# Reshaping a Two-Helix Interface: A Minibinder for a DUF937 Domain

The target was a DUF937 domain-containing protein from Acidocella. The starting design was a 76-residue helical minibinder, and it served as the first reference, the design against which each variant was compared. Both the structures and the verdicts on binding were computed, not measured.

Target sequence: MSLFGNLSGLFTEFQSLQSNQLAGPLMNELSQHGIDGVDGLVDRFAQTGFGEHVGSWIGNGQNLPLDQDSIQRVLGQPVLQGLADKYGLDTSQVSAMLAQHLPGIIDHLTPGGQTPNGQTAADVQG

Starting binder sequence: SLERIVSLMLKILKPIVEESKNKEEVERLAEEFKRYVRKIIEKYKRTGGSEERVIFKLMYAFSKALEKIEEVESRN

Co-folded model of the target and the binder:
């Protein structure tokens, strides 16, 4: 990605479009597994030991990267399988895709540095 | 929409190929991706699949195409 710096405007537009396309299906599937909205997802990250990551995505500054194995730990196989069925991918492909895009999705869904219920980076990191 | 996403993918690929250090190999990778796009769209037209699933499959494939291109470009 760093090798494509002269494409930053187009890539930013593409990432925004990807986040918008992924966010709805992701939140809908999560709700079927008891994870309600972006607040529920943020809680899940904090509960599984990834408060620093999700806090970085809510807050200002650089988003901490997340790997595929971490996505599997946070969401679990039942959620990943539901998304795999919905996306037409396998769970490994879904995990890779979410690892790449989930920071941007959460950032998009937390304008002003807060979740809808008012959770902030400080709330989930400390 | 599917059309908007594919259009944007192609807009990103065009300058990548034109400015590549390894134009022949990068062009081949870009053409492989474009063939995959056509194949997946044809498949979903035949099977009555959802546009949403086509979009997700293409987003994953595009990510992988960009990774391959970046790997080729980083060799030099």
């Amino acid at each position: 990605m760093s090798l494509f710096g002269n494409l930053s405007g187009l890539f930013t537009e593409f990432q925004s479009l990807q986040s918008n396309q992924l966010a709805g299906p992701l939140m809908n599937e999560l709700s079927q597994h008891g994870i309600d909205g972006v607040d529920g997802l943020v809680d899940r990250f904090a509960q599984t030991g990834f408060g620093e990551h999700v806090g970085s995505w809510i807050g200002n500054g650089q988003n901490l990267p997340l790997d595929q194995d971490s996505i599997q730990r946070v969401l679990g196989q039942p959620v990943l399988q539901g998304l795999a069925d919905k996306y037409g991918l396998d769970t490994s492909q879904v995990s890779a895709m979410l690892a790449q895009h989930l920071p941007g999705i959460i950032d998009h869904l937390t304008p002003g540095g807060q979740t809808p219920n008012g959770q902030t980076a400080a709330d989930v990191q400390g | 929409s599917l059309e908007r996403i594919v259009s944007l993918m192609l807009k990103i690929l065009k300058p990548i190929v034109e400015e590549s250090k390894n134009k022949e190999e990068v062009e081949r990778l870009a053409e492989e991706f474009k063939r995959y796009v056509r194949k997946i769209i044809e498949k979903y037209k035949r099977t009555g699949g959802s546009e949403e699933r086509v979009i997700f499959k293409l987003m994953y494939a595009f990510s992988k195409a960009l990774e391959k291109i970046e790997e080729v470009e980083s060799r030099n």

The binder used two of its helices, the first and the third. Along helix 1, Ile5, Leu8, Met9, Ile12, Pro15 and Ile16 formed a nonpolar stripe over target residues Leu17, Phe14, Leu10, Leu7 and Phe4, and Glu19 hydrogen-bonded to target Asn6. On helix 3, Phe56 and Met59 lay around target Leu22, with Phe56 also reaching target Pro25 and Tyr87, and Met59 reaching target Gln18 and Met97. Nearby, binder Tyr60 covered target Leu89 and Gln93, and Phe62 met target Phe14. Polar contacts lay further out: binder Arg53 rested on target Tyr87 and Gly88, Ser63 hydrogen-bonded to target Gln100, and Glu70 to the backbone of target Met1.

## 1. Lys57→Tyr/Tyr60→His

The Lys57→Tyr/Tyr60→His variant was predicted to lose affinity for the target, so the reference stood. Both positions are on helix 3. In the reference, Lys57 lay against target Gly88, and Tyr60 covered target Leu89 and Gln93. The variant gave no reliable docked model, so its new contacts could not be read. One plausible factor was that histidine, smaller than tyrosine, covered less of the surface at position 60, but the two swaps were not separated.

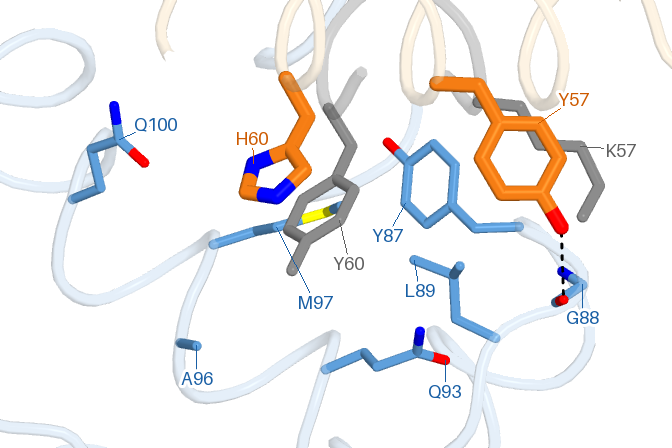
Close-up of Lys57→Tyr/Tyr60→His near target Tyr87, Gly88, Leu89 and Gln93, with old side chains gray, new ones orange and target residues blue. Throughout, dashed lines are the polar contacts of just the one model drawn; a bond that most other predictions lack is treated as absent in the text.

## 2. Lys11→Phe/Ile16→Tyr

Variant Lys11→Phe/Ile16→Tyr behaved, in the predictions, as a compromised binder, and the reference was kept. Both swaps fell on helix 1. Lys11 had only grazed target Leu10, whereas Ile16 sat against target Phe4 and Leu7. No dependable pose emerged for the variant. Tyrosine is larger than isoleucine and carries a polar hydroxyl, which may have suited this nonpolar patch poorly; the effect of Phe11 could not be told apart.

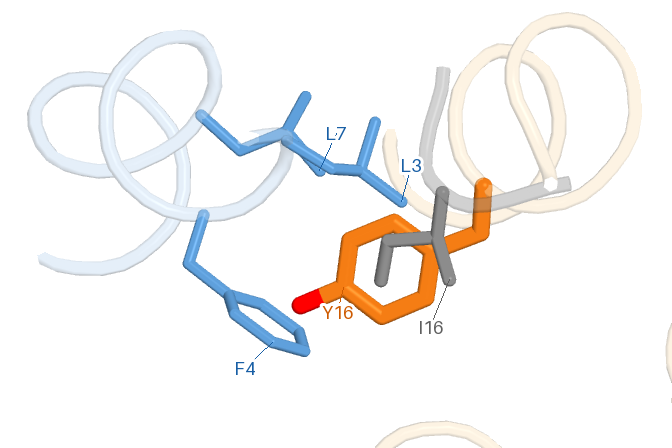
Close-up of Ile16→Tyr on helix 1, with target Leu3, Phe4 and Leu7.

## 3. Ile5→Val/Lys11→Ser

Basically, Ile5→Val/Lys11→Ser pushed predicted binding nowhere, and neither swap was carried forward. Ile5, near the start of helix 1, had packed against target Leu17 and Gln21. Valine, one carbon shorter, held on to Leu17 but let go of Gln21. Ser11 lost the faint contact of Lys11 with target Leu10. Since valine is still nonpolar, it probably preserved most of what mattered beside Leu17.

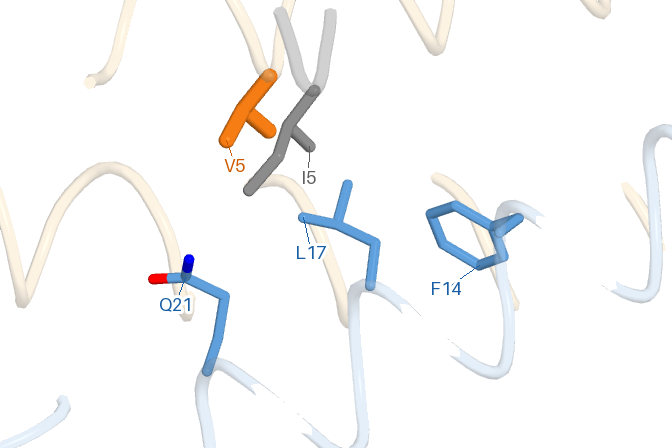
Close-up of Ile5→Val, with target Phe14, Leu17 and Gln21.

## 4. Met9→Gln/Arg53→Gln/Glu70→Ala

The Met9→Gln/Arg53→Gln/Glu70→Ala variant was predicted to keep the affinity of the reference, which remained in place. On helix 1, Gln9 still packed against target Phe14, as Met9 had. On helix 3, Gln53 kept the contacts of Arg53 with target Tyr87 and Gly88, added target Lys86, and hydrogen-bonded to the backbone of target Asp85 and Lys86. Ala70, by contrast, gave up the hydrogen bond of Glu70 to the backbone of target Met1 and its packing on target Leu3 and Phe4. The new contacts at position 53 may have offset that loss.

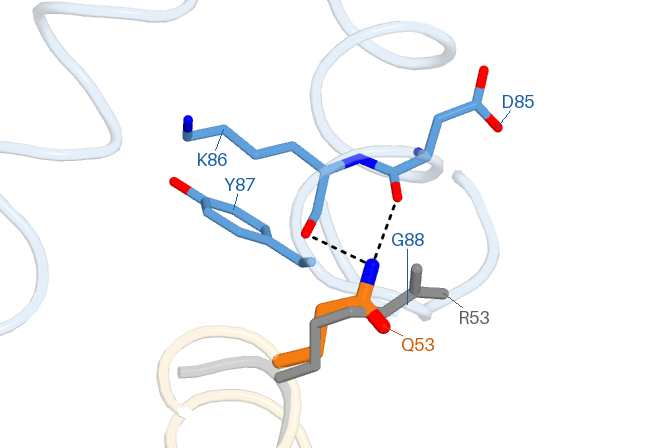
Close-up of Arg53→Gln, with target Asp85, Lys86, Tyr87 and Gly88.

## 5. Phe56→Ala/Glu73→Asp

Variant Phe56→Ala/Glu73→Asp behaved as a compromised binder by prediction, leaving the reference unchanged. Phe56, on helix 3, had been a central contact, touching target Gln21, Leu22, Pro25 and Tyr87. Glu73, further along the same helix, had only brushed target Leu3. The variant's pose was too uncertain to interpret. Alanine's small side chain probably left much of the nonpolar surface around Leu22 uncovered, though the pairing with Asp73 leaves this unproven.

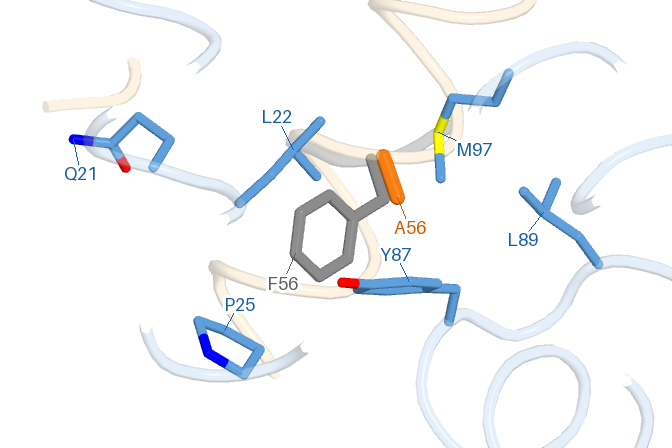
Close-up of Phe56→Ala, with target Gln21, Leu22, Pro25 and Tyr87.

## 6. Met59→Ala/Glu70→Gln

Basically, Met59→Ala/Glu70→Gln pushed predicted binding downward, and the reference stayed. Met59, one turn beyond Phe56 on helix 3, had packed on target Gln18, Leu22 and Met97. Glu70 had held the backbone of target Met1 and leaned on target Leu3 and Phe4. Again the model was not firm enough to show replacement contacts. Alanine offered position 59 little nonpolar surface and no polar group for Gln18, a likely but not isolated cause.

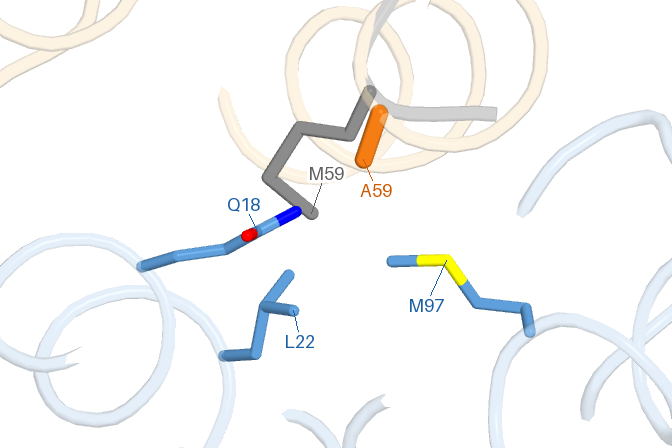
Close-up of Met59→Ala, with target Gln18, Leu22 and Met97.

## 7. Arg4→Pro/Phe56→Leu

The Arg4→Pro/Phe56→Leu variant was predicted to keep the reference's affinity, so nothing was carried forward. Arg4, near the start of helix 1, had barely met target Leu17, and Pro4 made no steady contact. Leu56 retained target Gln21, Leu22 and Tyr87 but lost Pro25. Around it, contacts were traded: binder Met59 lost target Leu22 and Met97, while Arg53 gained a hydrogen bond to the backbone of target Lys86. Leucine's nonpolar bulk was probably enough to hold the centre of this site.

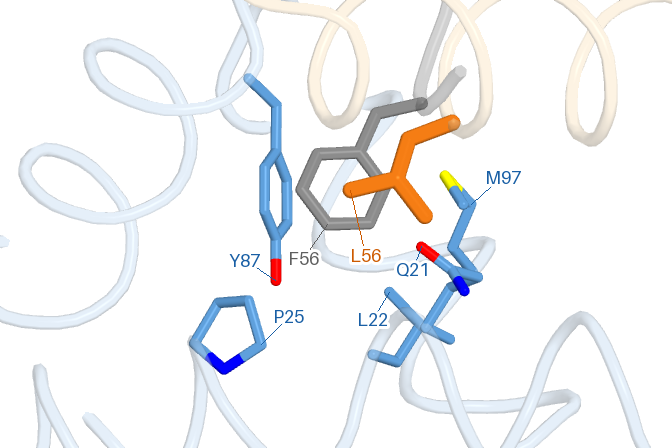
Close-up of Phe56→Leu, with target Gln21, Leu22, Pro25 and Tyr87.

## 8. Glu52→Asp/Met59→Ser

Variant Glu52→Asp/Met59→Ser behaved, according to the models, as a binder equivalent to the reference, which was retained. Asp52, on helix 3, packed on target Pro25 and Tyr87, where Glu52 had only skimmed Pro25. Ser59 gave up target Leu22, kept Met97, and hydrogen-bonded to target Gln18. Elsewhere, binder Phe56 lost target Pro25 and Lys57 lost target Gly88. The new hydrogen bond may have partly repaid the lost nonpolar packing at position 59.

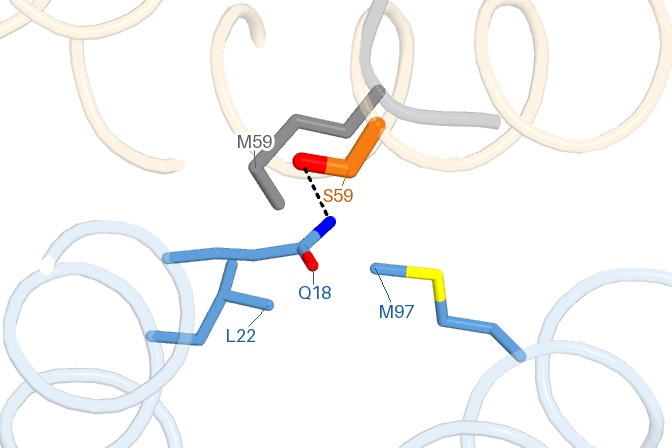
Close-up of Met59→Ser, with target Gln18, Leu22 and Met97.

## 9. Phe56→Met/Met59→Phe

Basically, Phe56→Met/Met59→Phe pushed predicted binding upward, and both swaps entered the reference. In effect, the two helix 3 residues traded places. Met56 kept target Leu22 and Tyr87 while giving up Gln21 and Pro25. Phe59 kept target Gln18 and Met97, gave up Leu22, and added Phe14 and Gln21. A plausible reason is that the larger nonpolar ring at position 59 covered more of the surface near the aromatic Phe14. The swaps came together, so neither can claim the gain alone.

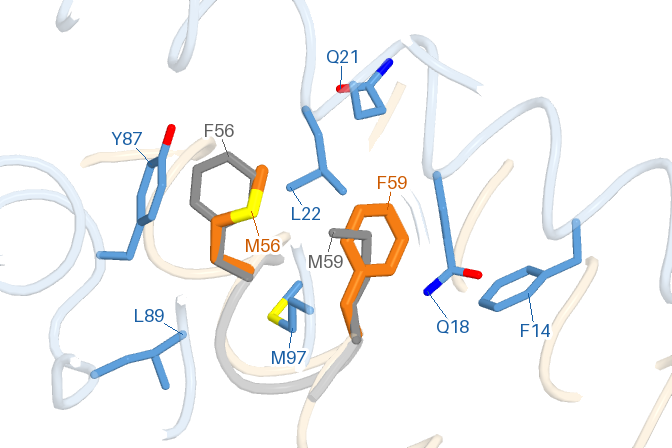
Close-up of Phe56→Met/Met59→Phe, with target Phe14, Gln18, Gln21, Leu22, Tyr87 and Met97.

## 10. Ser1→Met/Met9→Gln/Lys64→Arg

The Ser1→Met/Met9→Gln/Lys64→Arg variant was predicted to gain affinity for the target, and all three swaps were carried forward. Ser1, in the loop before helix 1, had made no steady contact; Met1 packed on target Leu17 and Gln21. Gln9 stayed against target Phe14, just as Met9 had. On helix 3, neither Lys64 nor Arg64 settled on the target. The new nonpolar contact at position 1 was the clearest change and a likely contributor, though not one tested alone.

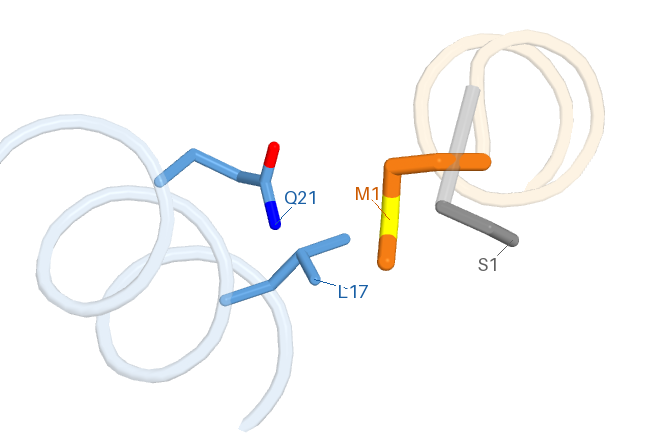
Close-up of Ser1→Met, with target Leu17 and Gln21.

## 11. Glu52→Asp/Phe62→Pro

Variant Glu52→Asp/Phe62→Pro behaved as a severely compromised binder in the predictions, and the reference held. Glu52 now packed on target Pro25, and Phe62 on target Phe14. The variant yielded no pose that could be trusted. Proline disrupts helices when placed inside them, and position 62 lies within helix 3. It also removed the aromatic ring facing Phe14, so Pro62 is the likelier source of the large loss, although Asp52 came with it.

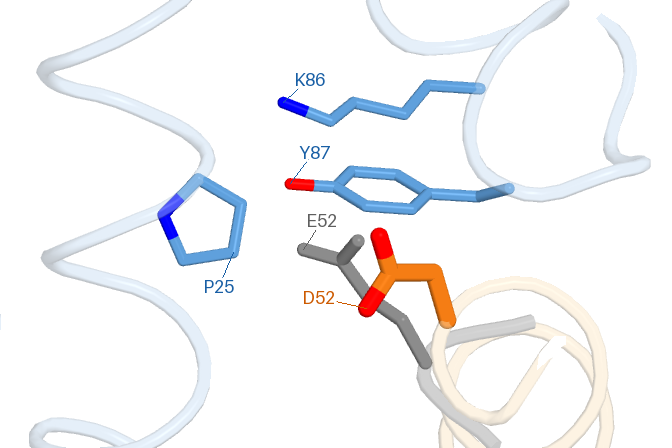
Close-up of Glu52→Asp, with the variant laid onto the earlier design's pose, near target Pro25, Lys86 and Tyr87.

## 12. Met56→Leu/Phe62→Ser

Basically, Met56→Leu/Phe62→Ser pushed predicted binding sharply downward, so neither swap was kept. Met56 had packed on target Leu22 and Tyr87, and Phe62 on target Phe14. The replacement contacts could not be read from the unreliable model. Serine is small and polar, and probably made a poor partner for Phe14. Leucine at position 56 had been tolerated in the earlier background, but that does not settle its share here.

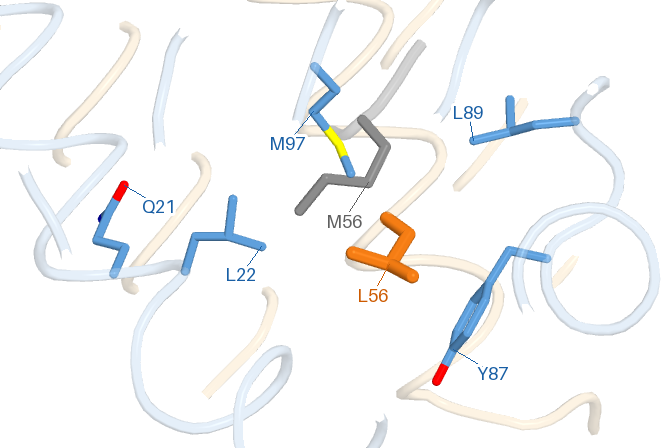
Close-up of Met56→Leu, with target Gln21, Leu22, Tyr87 and Met97.

## 13. Arg4→Lys/Phe59→Tyr

The Arg4→Lys/Phe59→Tyr variant was predicted to lose a large part of its affinity for the target, and the reference was unchanged. In the reference, Arg4 now formed a salt bridge with target Glu13 and packed on target Leu17. Lys4 kept only the packing. Tyr59 still met target Phe14, Gln18 and Gln21 but lost Leu22. The missing salt bridge and the polar hydroxyl added to a largely nonpolar site may both have contributed; the contact changes alone look modest for so large a drop.

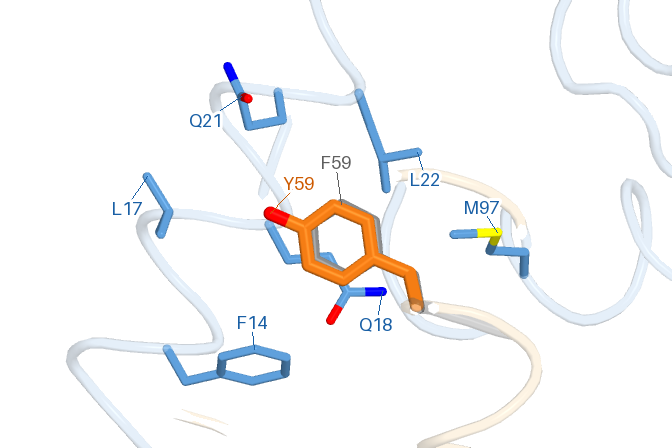
Close-up of Phe59→Tyr, with target Phe14, Gln18, Gln21 and Leu22.

## 14. Leu8→Ile/Met56→Ile

Variant Leu8→Ile/Met56→Ile behaved as a compromised binder in the computed comparison, and the reference was kept. On helix 1, Ile8 held target Glu13 and Phe14 and added Leu10. On helix 3, Ile56 held target Leu22 and Tyr87 and added Pro25 and Met97. The contacts therefore grew while the predicted binding fell, and they do not explain the result. A longer contact list is not by itself a better interface.

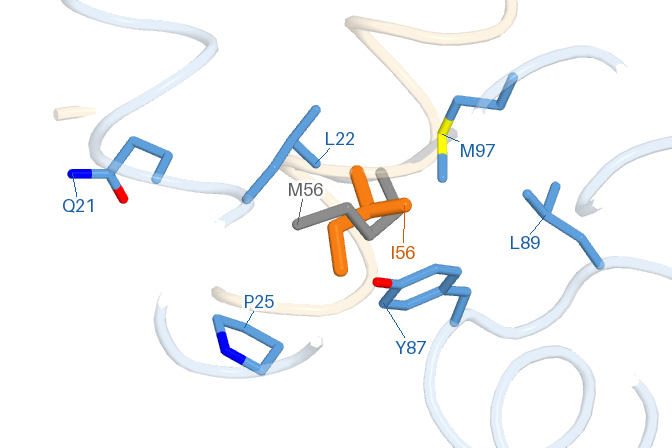
Close-up of Met56→Ile, with target Leu22, Pro25, Tyr87 and Met97.

## 15. Ile5→Val/Glu52→Gln

Basically, Ile5→Val/Glu52→Gln pushed predicted binding upward, and both swaps joined the reference. Val5 touched target Leu17 more lightly than Ile5 had, with a slight contact to Phe14. Gln52 packed on target Pro25, as Glu52 had, but without the negative charge. Binder Met56 also gained target Gln21. Removing a charge beside nonpolar Pro25 may have helped, though the pair was not separated.

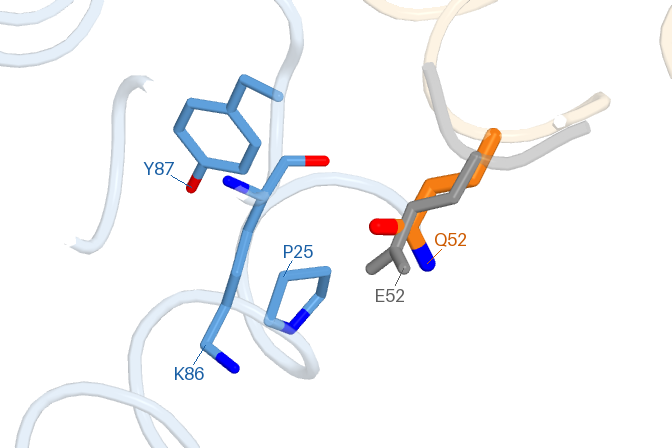
Close-up of Glu52→Gln, with target Pro25, Lys86 and Tyr87.

## 16. Arg53→Gln/Ser63→Asp

The Arg53→Gln/Ser63→Asp variant was predicted to gain affinity for the target, and both helix 3 swaps were adopted. Gln53 preserved everything Arg53 had done: the hydrogen bond to the backbone of target Asp85 and the packing on Tyr87 and Gly88. Asp63 exchanged the hydrogen bond of Ser63 to target Gln100 for one to target His101, while packing on both residues. An acidic group suits histidine, which can carry a positive charge, so Asp63 may have contributed. Binder Phe59 also regained target Leu22.

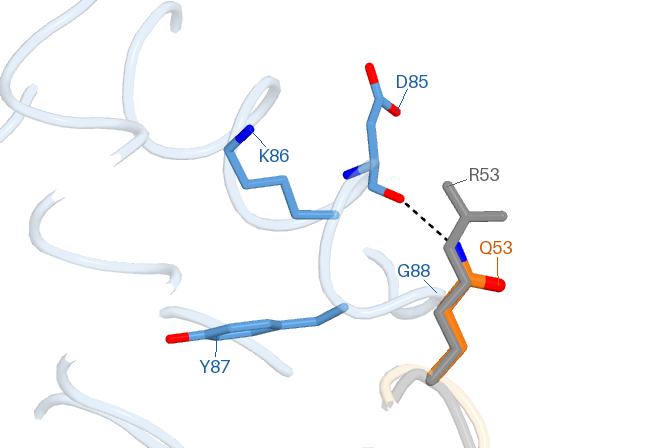
Close-up of Arg53→Gln, with target Asp85, Lys86, Tyr87 and Gly88.

## 17. Tyr60→Leu/Leu66→Ala

Variant Tyr60→Leu/Leu66→Ala behaved as a compromised binder in the predictions, and the reference stood. Tyr60 had packed on target Leu89 and Gln93; Leu60 kept only Gln93. Further along helix 3, Leu66 had merely brushed target Phe4 and Phe11, and Ala66 packed on Phe4. Binder Asp63 also lost its packing on target Gln100. The smaller, non-aromatic side chain at position 60 probably covered too little surface, though Ala66 may have played a part.

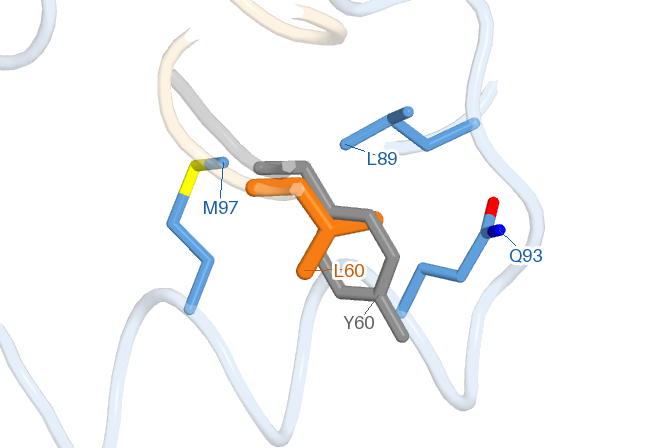
Close-up of Tyr60→Leu, with target Leu89, Gln93 and Met97.

## 18. Phe59→Met/Phe62→Leu

Basically, Phe59→Met/Phe62→Leu pushed predicted binding far downward, so both phenylalanines stayed. Met59 kept target Gln18 and Leu22 but lost Phe14 and Gln21. Leu62 still packed on target Phe14. New contacts appeared elsewhere, including binder Leu8 with target Leu17 and Lys11 with target Leu10, but they did not rescue the prediction. Losing two aromatic rings near Phe14 was a plausible cause, shared between the swaps.

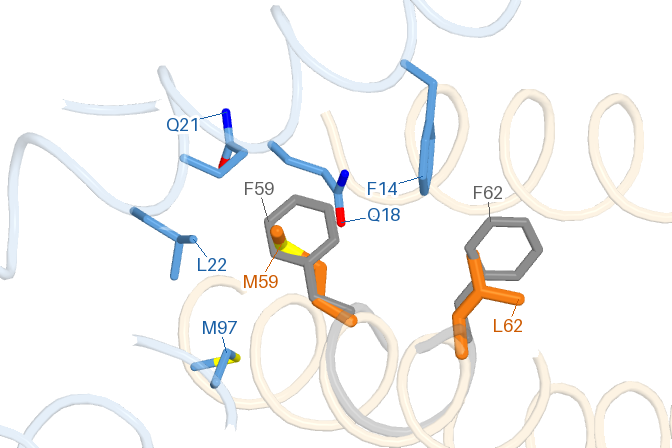
Close-up of Phe59→Met/Phe62→Leu, with target Phe14, Gln18, Gln21 and Leu22.

## 19. Met1→Gln/Ile69→Val

The Met1→Gln/Ile69→Val variant was predicted to keep the affinity of the reference, and neither swap was carried forward. Gln1 replaced the packing of Met1 on target Leu17 and Gln21 with a hydrogen bond to Gln21. On helix 3, Val69 lost the faint touch of Ile69 on target Leu3. Binder Lys11 gained target Leu10, while Pro15 lost target Leu7. The polar contact at position 1 may have made up for the lost packing.

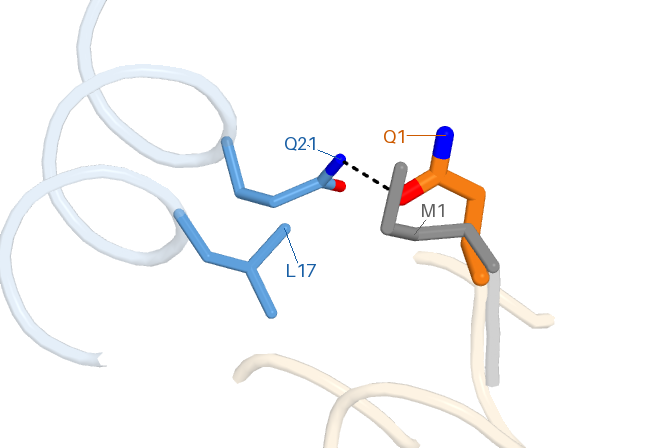
Close-up of Met1→Gln, with target Leu17 and Gln21.

## The final design

The best predicted design was therefore the reference set by Arg53→Gln/Ser63→Asp. It was rated far above the starting design, with a confidently modelled interface.

Final binder sequence: MLERVVSLQLKILKPIVEESKNKEEVERLAEEFKRYVRKIIEKYKRTGGSEQQVIMKLFYAFDRALEKIEEVESRN

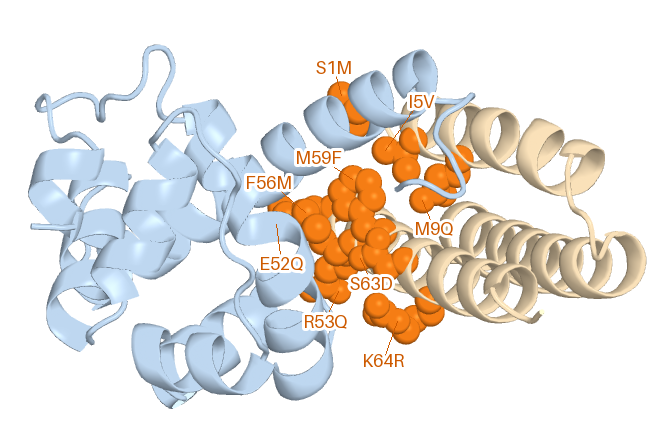
The whole final complex, with the target pale blue, the binder pale orange, and side chains that differ from the start shown as orange spheres.

## What this target wanted from a binder

The predictions favored a nonpolar core on helix 3, flanked by a few well-placed polar groups. At binder position 59, they favored phenylalanine against target Phe14, Gln18, Gln21 and Leu22. Alanine, tyrosine and a return to methionine all accompanied losses, while serine was neutral in the starting background. Position 62 favored phenylalanine against target Phe14: proline, serine and leucine each coincided with a large predicted loss, always alongside another swap. Position 60 favored tyrosine over target Leu89 and Gln93.

Position 56 favored a flexible, nonpolar methionine near target Leu22 and Tyr87. Leucine's record was mixed, and alanine and isoleucine came with losses. On helix 1, Ile16 was best left alone beside target Phe4 and Leu7, while position 5 accepted isoleucine or valine, and position 9 methionine or glutamine.

At the edges, the predictions favored Gln52 on target Pro25, Gln53 at the backbone of target Asp85, and Asp63 beside target His101. Arg4 was worth keeping for its salt bridge with target Glu13, and position 1 accepted methionine or glutamine. The main things to avoid were shrinking the helix 3 core, adding polarity to it, and placing proline within that helix. Because the swaps were always tested in groups, these preferences remain inferences, and whether any of these designs binds is unknown.